The target is the 2-oxoglutarate dehydrogenase E2 component (dihydrolipoamide succinyltransferase) from Actinomycetes.

Target sequence: MAEILEVKVPHSGSVENVEINEWLVEVGATVEVDQVLADVSTDKVDTELVSPHAGRIVRLLFGEGDEVAVGTVVALMVAASVSEAEAEEALQGYRHASAE

Starting antibody Fv, numbered sequentially along each chain: VH: QVQLPESGPRLVKPSETLSLTCSVSGESISSSGILWTWIRQHPGKGLEWIGNIQYRGRAFYSPSLKTRLTISIDTSKNQFYLRLNSATAADTAVYYCARLIPVDPDDPFSIFIMDVWGQGTTVTVSS VL: DIVMTQSPLSLPVTPGEPASISCRSSQSLLDYDGNNDLDWYLQKPGQSPQLLIYLASNRFSGVPDRFSGSGSGTYFTLKISRVEAEDVGVYYCMQSYKGPLTFGQGTKVEIK

In silico complex, binder last:
Amino acid sequence: MAEILEVKVPHSGSVENVEINEWLVEVGATVEVDQVLADVSTDKVDTELVSPHAGRIVRLLFGEGDEVAVGTVVALMVAASVSEAEAEEALQGYRHASAE
Amino acid sequence: QVQLPESGPRLVKPSETLSLTCSVSGESISSSGILWTWIRQHPGKGLEWIGNIQYRGRAFYSPSLKTRLTISIDTSKNQFYLRLNSATAADTAVYYCARLIPVDPDDPFSIFIMDVWGQGTTVTVSS
Amino acid sequence: DIVMTQSPLSLPVTPGEPASISCRSSQSLLDYDGNNDLDWYLQKPGQSPQLLIYLASNRFSGVPDRFSGSGSGTYFTLKISRVEAEDVGVYYCMQSYKGPLTFGQGTKVEIK
């Protein structure tokens, strides 16, 4: 079963929440490590959420305008070599484990 | 070496728009994670943060100036801009641009420093 | 907005002697990681500001070790162990704990 890679809002010492202003990738996009995924804003700055992984986006869990806490999983990825069928199987396993 | 020269008119009449340019040299303005910043310094007084912009054009403004303030960017010219509408004598200041960068890659949202500053340009708002 | 208050506003010094500048914030700058989100800048005569100290106590690259920062919460100190003639100028503290970013009013250090 393929591994689901989580994209989280990074840790912050002084920011509790970010607003997702705009997603810059779609489900199905292949991205590199540190590629910009979204524009986000805090109480201090408008800046960027970057990918911690190289791979393919399989889910975006929040929409534009949503405010999310730091540490929240906001997107799911797989390795670029994972087929759509393998990714869907992995996502079903992920949902069941996360619900427990 | 990164440099941030400011330019624009030195004299602005009251009620008119104050417009300044920051020209970035020594690096691309399109650098991810960098915030291009305007600061001003009033005569005989301290520094005031005005706002910043990231290279894709999203800006964040000081609440005290937000209603009159626009910061914009032109990555093809490697420049970013300040527009302050309805100028008054209170807007007379030395205006600086600065580079605001994160210091901790593990906390990209909270810890920023201004490590490079422009030389400053004096703008006087007077009849 | 977090108000930053510096003391003294004017500090005449003799070269070779220590100097100390304080900065108070209207609320705590201690973040969830235990860092104090306070920086010190120096503006030498005729120059733009330059960073000296970040996160209350870390010297920025190229800053001499005669400069040190300390403090926590709402009270912070910048010390110069032995003032040199090149240290004259206006020193500013700045907080980055909450937006908007705000500065103290400055401390002018000058030779007696």

All structures and binding outcomes here are computed predictions, not measurements.

Problem: What does heavy L35P+R58Y+F60Q with light S96D do to the starting design?

Solution: Predicted binding is improved, and this mutant becomes the best design so far. Heavy Y58 gives up arginine's salt bridges to target E22 and D39, but lies against both and hydrogen-bonds to E22. Heavy Q60 adds a bond to the target T42 backbone, which phenylalanine cannot make. Heavy P35 still touches target V45, and light D96 keeps a backbone bond to target K44.

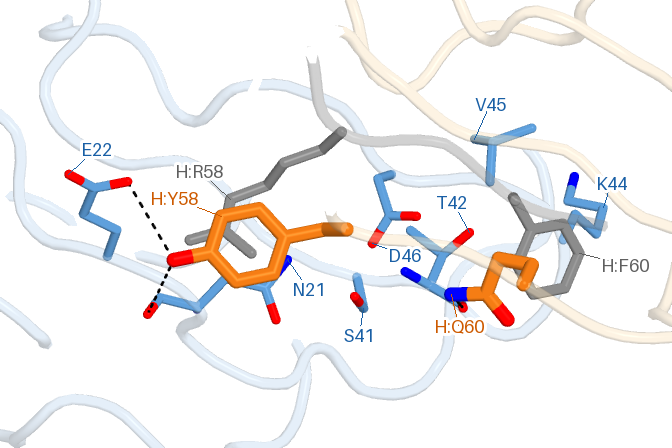
Heavy F60Q and R58Y near target N21, E22, T42 and D46, with old side chains gray, new ones orange and target residues blue. In every panel, a dashed line is a polar contact in that particular model; only those that persist from model to model count as bonds in the text.

Problem: How does heavy G33R+Y58S with light D37Q+K98E compare with the best design so far?

Solution: Predicted binding is essentially unchanged, so the mutant is set aside. Heavy R33 gains a salt bridge to target E48, and light Q37 bonds to target S14. However, heavy S58 reaches only target D46, and light E98 puts a negative charge beside target D43. Gains and losses may cancel.

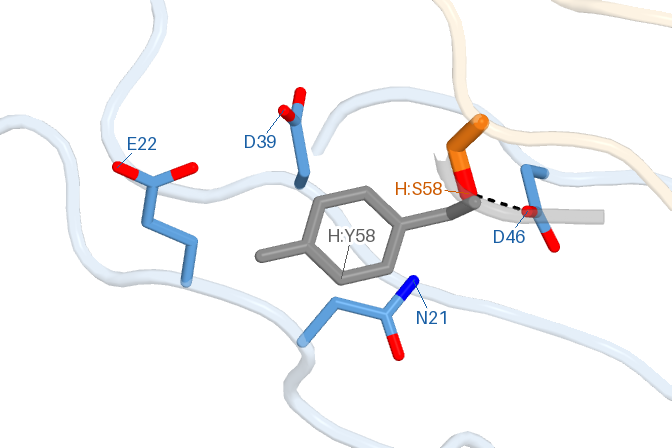
Heavy Y58S beside target N21, E22, D39 and D46.

Problem: What happens with the reversion heavy Y58R alone?

Solution: It comes out behind in the prediction. Arginine forms a salt bridge with target E19 and bonds to N21 and S41, but leaves E22 and D39. Tyrosine's broad ring seems to suit this patch better than a flexible positive side chain, despite the surrounding acids.

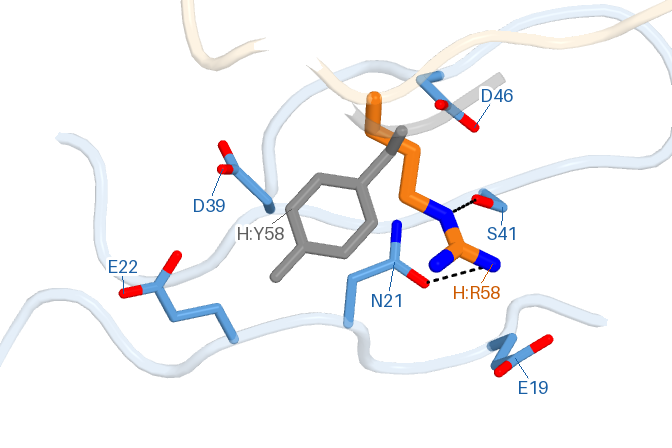
Heavy Y58R among target E19, N21, E22, D39 and S41.

Problem: What is the effect of heavy S32N+F109I+F112D with light Y32F?

Solution: Predicted affinity falls sharply. Heavy F109 sits in a hydrophobic cluster, and the smaller isoleucine loses target V9, V18 and V40. Heavy D112 leaves target V45, heavy N32 drops the bond to target E48, and light F32 keeps its backbone bond to target G13. Lost nonpolar contact is a likely cause, though no change is isolated.

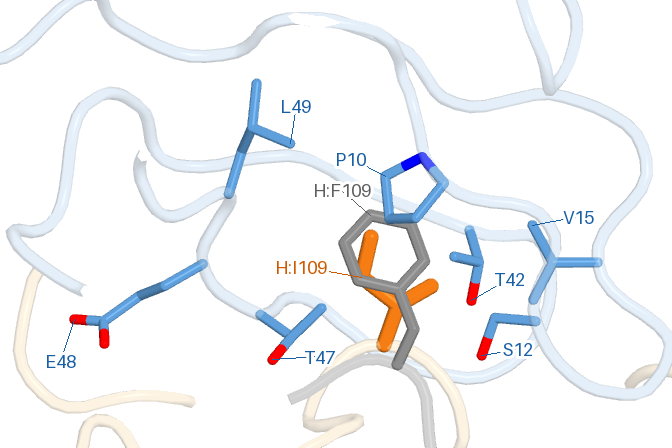
Heavy F109I near target P10, S12, V15 and T47.

Problem: Does heavy Q60L make a difference?

Solution: Predicted binding stays about level, and glutamine is kept. Leucine cannot bond to the target T42 backbone but still rests against K44 and V45, suggesting that this bond is dispensable.

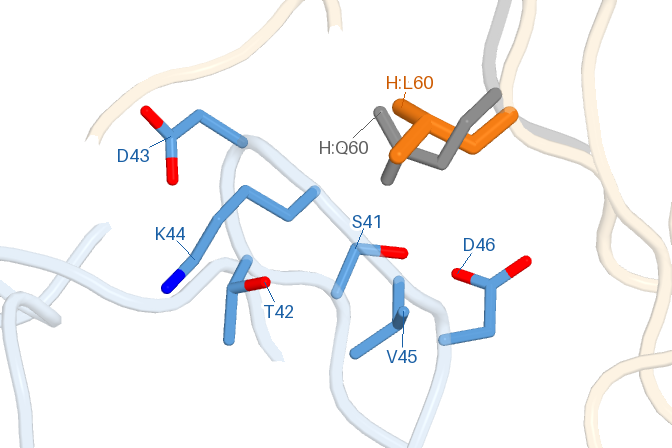
Heavy Q60L beside target T42, K44 and V45.

Problem: How does heavy R56S fare?

Solution: Predicted binding is much weaker. Arginine lies against target L24 and forms a salt bridge with D39, whereas serine scarcely reaches D39. Neighboring heavy Q54 also loses its bond to that acid. The site appears to need arginine's length and positive charge.

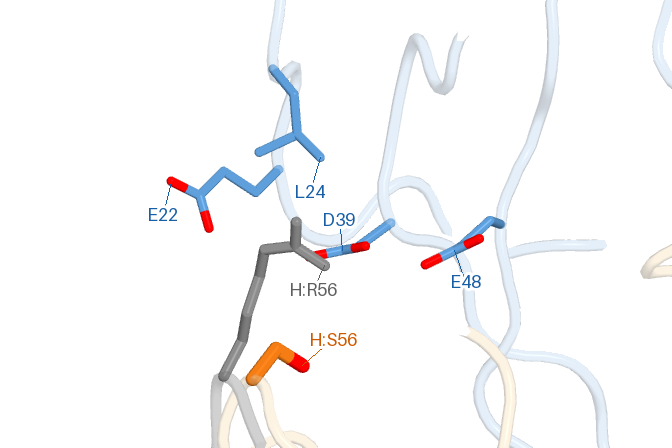
Heavy R56S near target L24, D39 and E48.

Problem: What follows from heavy Y58Q+L100I+F112L with light Y32N?

Solution: The combination is predicted to diminish binding. Heavy Q58 bonds to target N21 but loses E22 and D46, and light N32 no longer leans on target H11. Heavy L112 retains contact with target V45, while heavy I100 loses a marginal one. Replacing aromatic rings may leave too little surface covered.

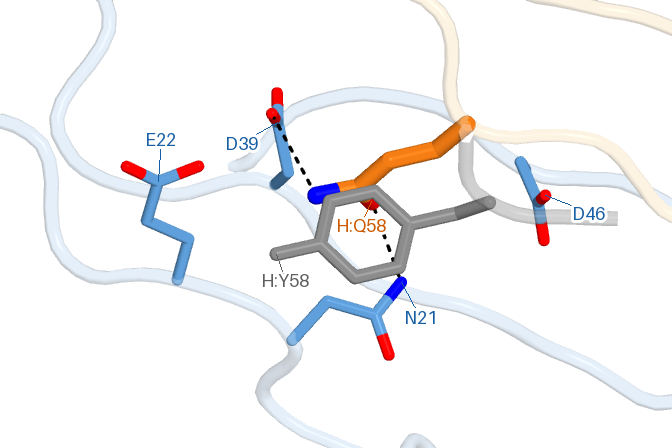
Heavy Y58Q beside target N21, E22, D39 and D46.

Problem: Where does heavy P108R leave the design?

Solution: Predicted affinity hardly moves, and proline stays. Arginine preserves the backbone bond to target T47 and adds a salt bridge to E48. That bridge may only repay the cost of shedding water and losing proline's rigidity.

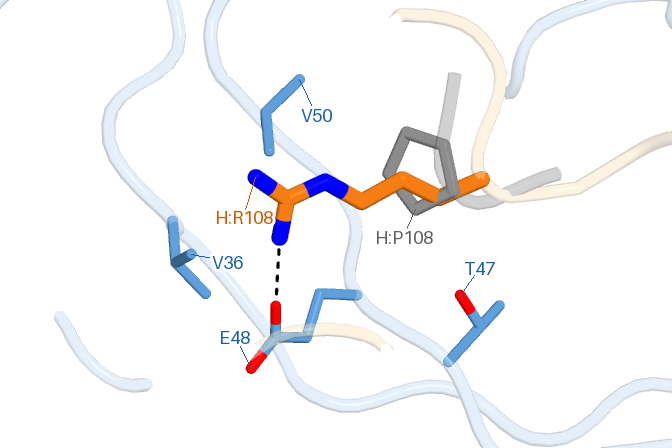
Heavy P108R near target T47 and E48.

Problem: What does the reversion heavy Q60F do?

Solution: Predicted binding is reduced. Phenylalanine touches target D43 and K44, losing both the T42 backbone bond and the V45 contact. Since leucine is tolerated without that bond, the rigid ring's fit is the likelier trouble.

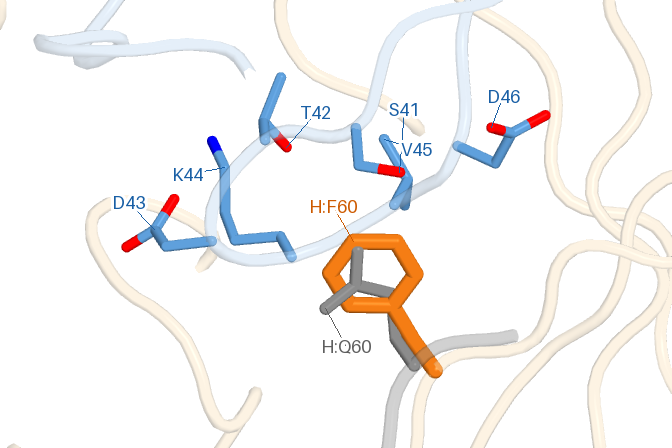
Heavy Q60F beside target T42, D43, K44 and V45.

Problem: How does heavy N52F+Y58F+F112Y with light Y32H perform?

Solution: This mutant comes out far behind in the prediction. Light H32 gains bonds to target H11, V15 and E16, and heavy Y112 bonds to target T47. But heavy F52 forfeits asparagine's bond to the target K44 backbone, and heavy F58 lacks the hydroxyl for target E22. Heavy Q54 also lets go of target D39, and heavy Q60 of target K44 and V45, so the bulk at heavy 52 may disturb its neighbors.

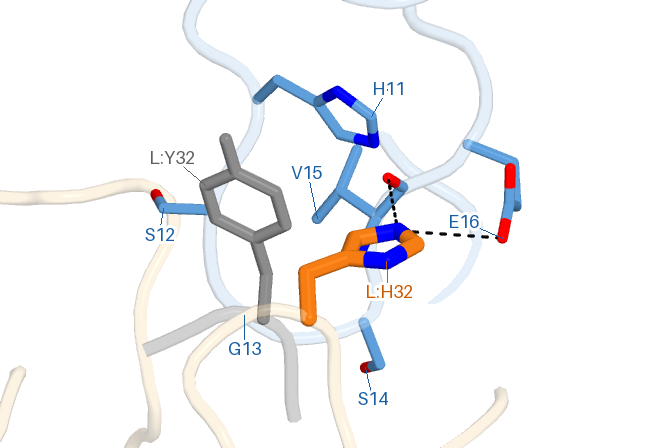
Light Y32H alongside target H11, G13, V15 and E16.

Problem: What comes of heavy Q54N?

Solution: Predicted affinity rises, making this the best design so far. Both amides hydrogen-bond to target D39, so the contacts do not explain the gain. The shorter asparagine may make that bond with less loss of flexibility.

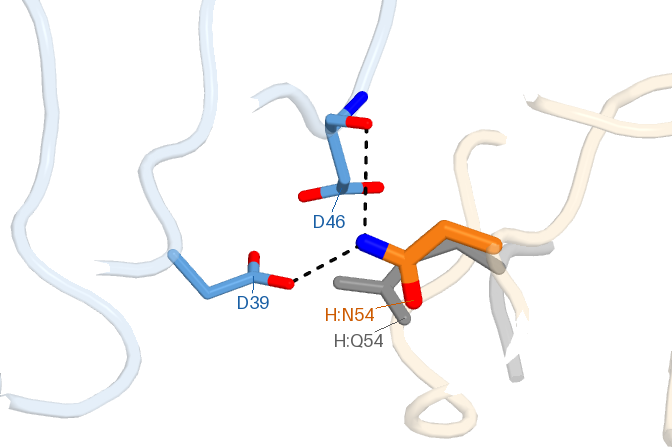
Heavy Q54N near target D39 and D46.

Problem: What is the result of heavy S31T+Y55H+F112Y with light D96Y?

Solution: Predicted binding is stronger, and all these changes are carried forward. Heavy Y112 keeps the ring against target V45 and adds a hydroxyl bond to T47. Light Y96 rests against target K44 in place of aspartate's salt bridge and backbone bond, while light Y97 gains a backbone bond to that lysine. Heavy T31 and H55 make little or no contact. The T47 bond is a plausible contributor, but it also appears in the poor mutant containing heavy N52F.

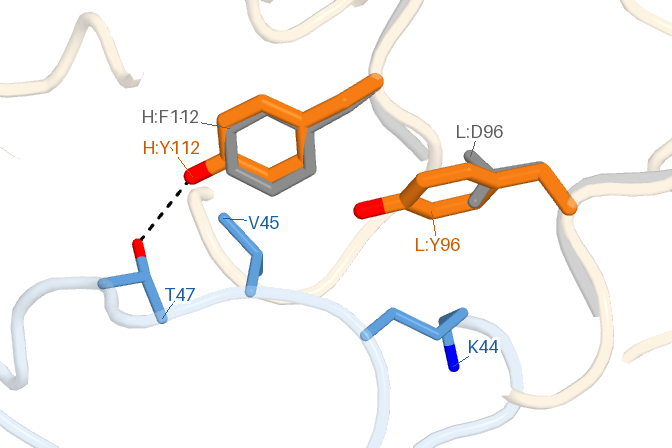
Light D96Y and heavy F112Y by target K44, V45 and T47.

Problem: How does heavy N54S+Y58N+S110G with light D33N compare?

Solution: Predicted binding is weaker. Heavy S54 loses asparagine's bonds to target D39 and the D46 backbone. Heavy N58 bonds to target D39 but abandons N21 and E22, and heavy R56 loses its D39 salt bridge. Heavy G110 has little contact, like the serine before it, and light N33 retains the target G13 bond. Disruption around target D39 is the likely cost.

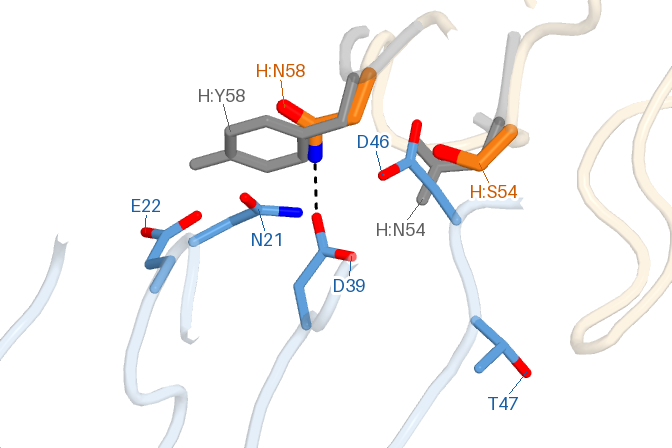
Heavy Y58N and N54S near target N21, E22, D39 and D46.

Problem: What about heavy S30T+R56N+Q60F with light D33Y?

Solution: Predicted binding drops steeply. The antibody cannot be placed reliably on the target, so its new contacts are unknown. The mutant removes heavy R56, which pairs with target D39 and E48, and includes heavy Q60F. Earlier single changes make both suspect.

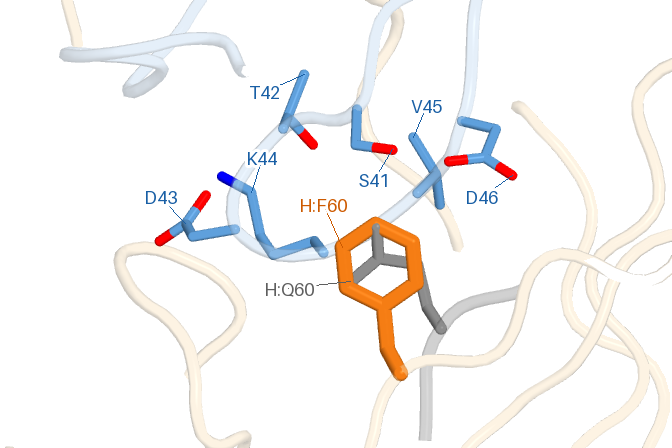
Heavy Q60F with target S41, T42, K44, V45 and D46.

Problem: What effect does light Y32G+Y96N+Y97L+G99A have?

Solution: Predicted binding is about the same, and the changes are not kept. Light G32 loses contact with target H11 but keeps the backbone bond to G13. Light L97 only grazes target S14 and K44, where tyrosine made backbone bonds. Light N96 bonds to target K44 through its backbone, and light A99 adds contact with target D43 and K44. These tyrosine rings seem replaceable, at least together.

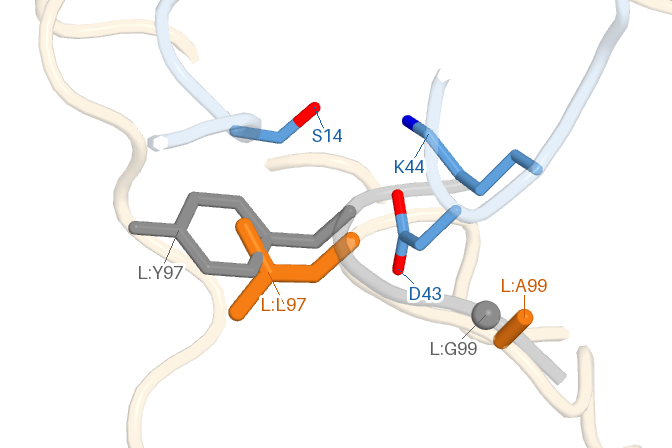
Light Y97L and G99A near target S14, D43 and K44.

Problem: What does light Y96N do on its own?

Solution: It comes out level in the prediction, and tyrosine stays. A backbone bond to target K44 replaces the ring contact, while light Y97 loses its own bond to that lysine. The exchange appears even.

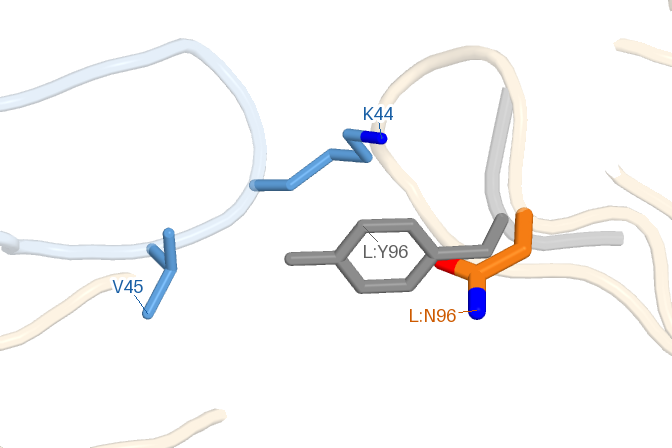
Light Y96N beside target K44 and V45.

Problem: And how does light Y96S fare?

Solution: Predicted affinity is again little changed, so tyrosine remains. Serine merely brushes target S14 and K44. The ring's contact with K44 therefore seems to add little, and probably does not explain the gain from the mutant that introduced it.

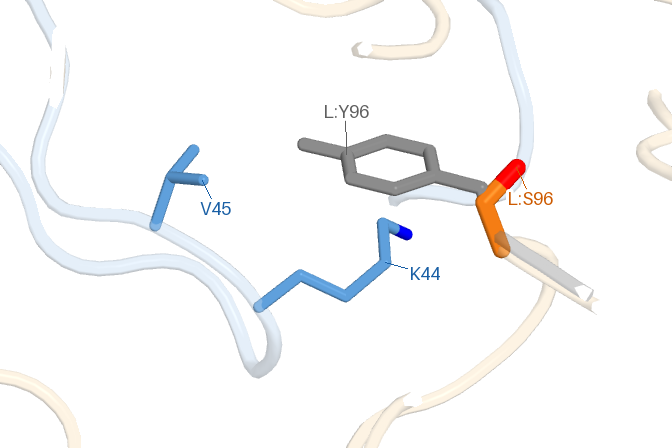
Light Y96S beside target K44 and V45.

Problem: What happens with heavy R56N+Y58R+Q60K+Y112F?

Solution: These changes are predicted to diminish binding greatly. Heavy N56 hydrogen-bonds to target D39 but loses the salt bridges to D39 and E48 and the L24 contact. Heavy R58 pairs with target D46 yet leaves E22 and D39. Heavy K60 loses glutamine's bond to target D46, and heavy F112 cannot bond to target T47. Positive charge nearby apparently does not substitute for heavy R56.

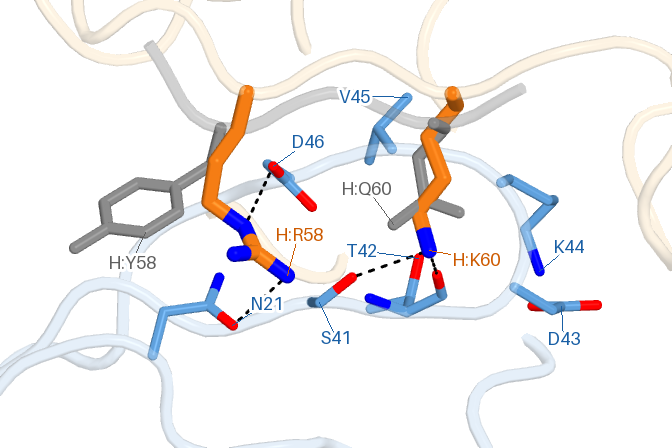
Heavy Q60K and Y58R near target N21, S41, T42 and D46.

The best design overall carries heavy S31T+L35P+Q54N+Y55H+R58Y+F60Q+F112Y and light S96Y. Its predicted binding is far stronger than that of the start, and its interface is modelled with confidence.

Final sequence: VH: QVQLPESGPRLVKPSETLSLTCSVSGESISTSGIPWTWIRQHPGKGLEWIGNINHRGYAQYSPSLKTRLTISIDTSKNQFYLRLNSATAADTAVYYCARLIPVDPDDPFSIYIMDVWGQGTTVTVSS VL: DIVMTQSPLSLPVTPGEPASISCRSSQSLLDYDGNNDLDWYLQKPGQSPQLLIYLASNRFSGVPDRFSGSGSGTYFTLKISRVEAEDVGVYYCMQYYKGPLTFGQGTKVEIK

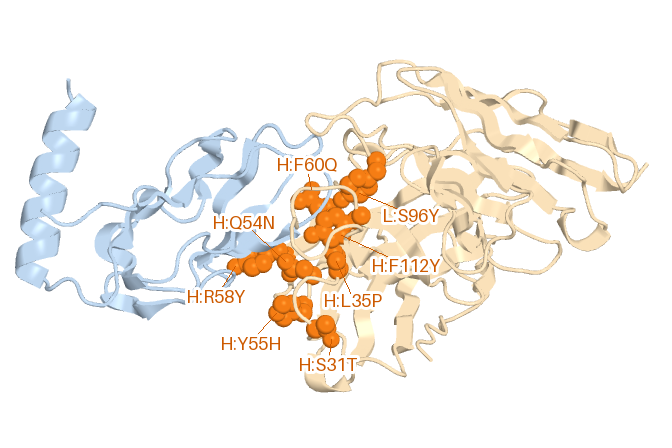
The final complex, with the target pale blue, the binder pale orange and side chains that differ from the start as orange spheres.

Against this target, the predictions favor a closely fitted heavy chain over the acidic patch of target E22, D39, D46 and E48. The clearest preference is arginine at heavy 56, flanked by asparagine at 54 and tyrosine at 58. Heavy 60 accepts glutamine or leucine against target K44 and V45. Combined changes suggest, less firmly, keeping heavy F109 in the target's hydrophobic cluster, heavy N52 at the target K44 backbone, and heavy Y112 between target V45 and T47. The light chain holds target G13, S14, D43 and K44 largely through backbone bonds, and the side chains at light 32, 96 and 97 appear more forgiving.

The predictions argue against shortening heavy R56, restoring arginine at heavy 58, or placing phenylalanine at heavy 60 and possibly 52. They also show that an extra salt bridge, as from heavy 108, need not help, even on an acidic surface.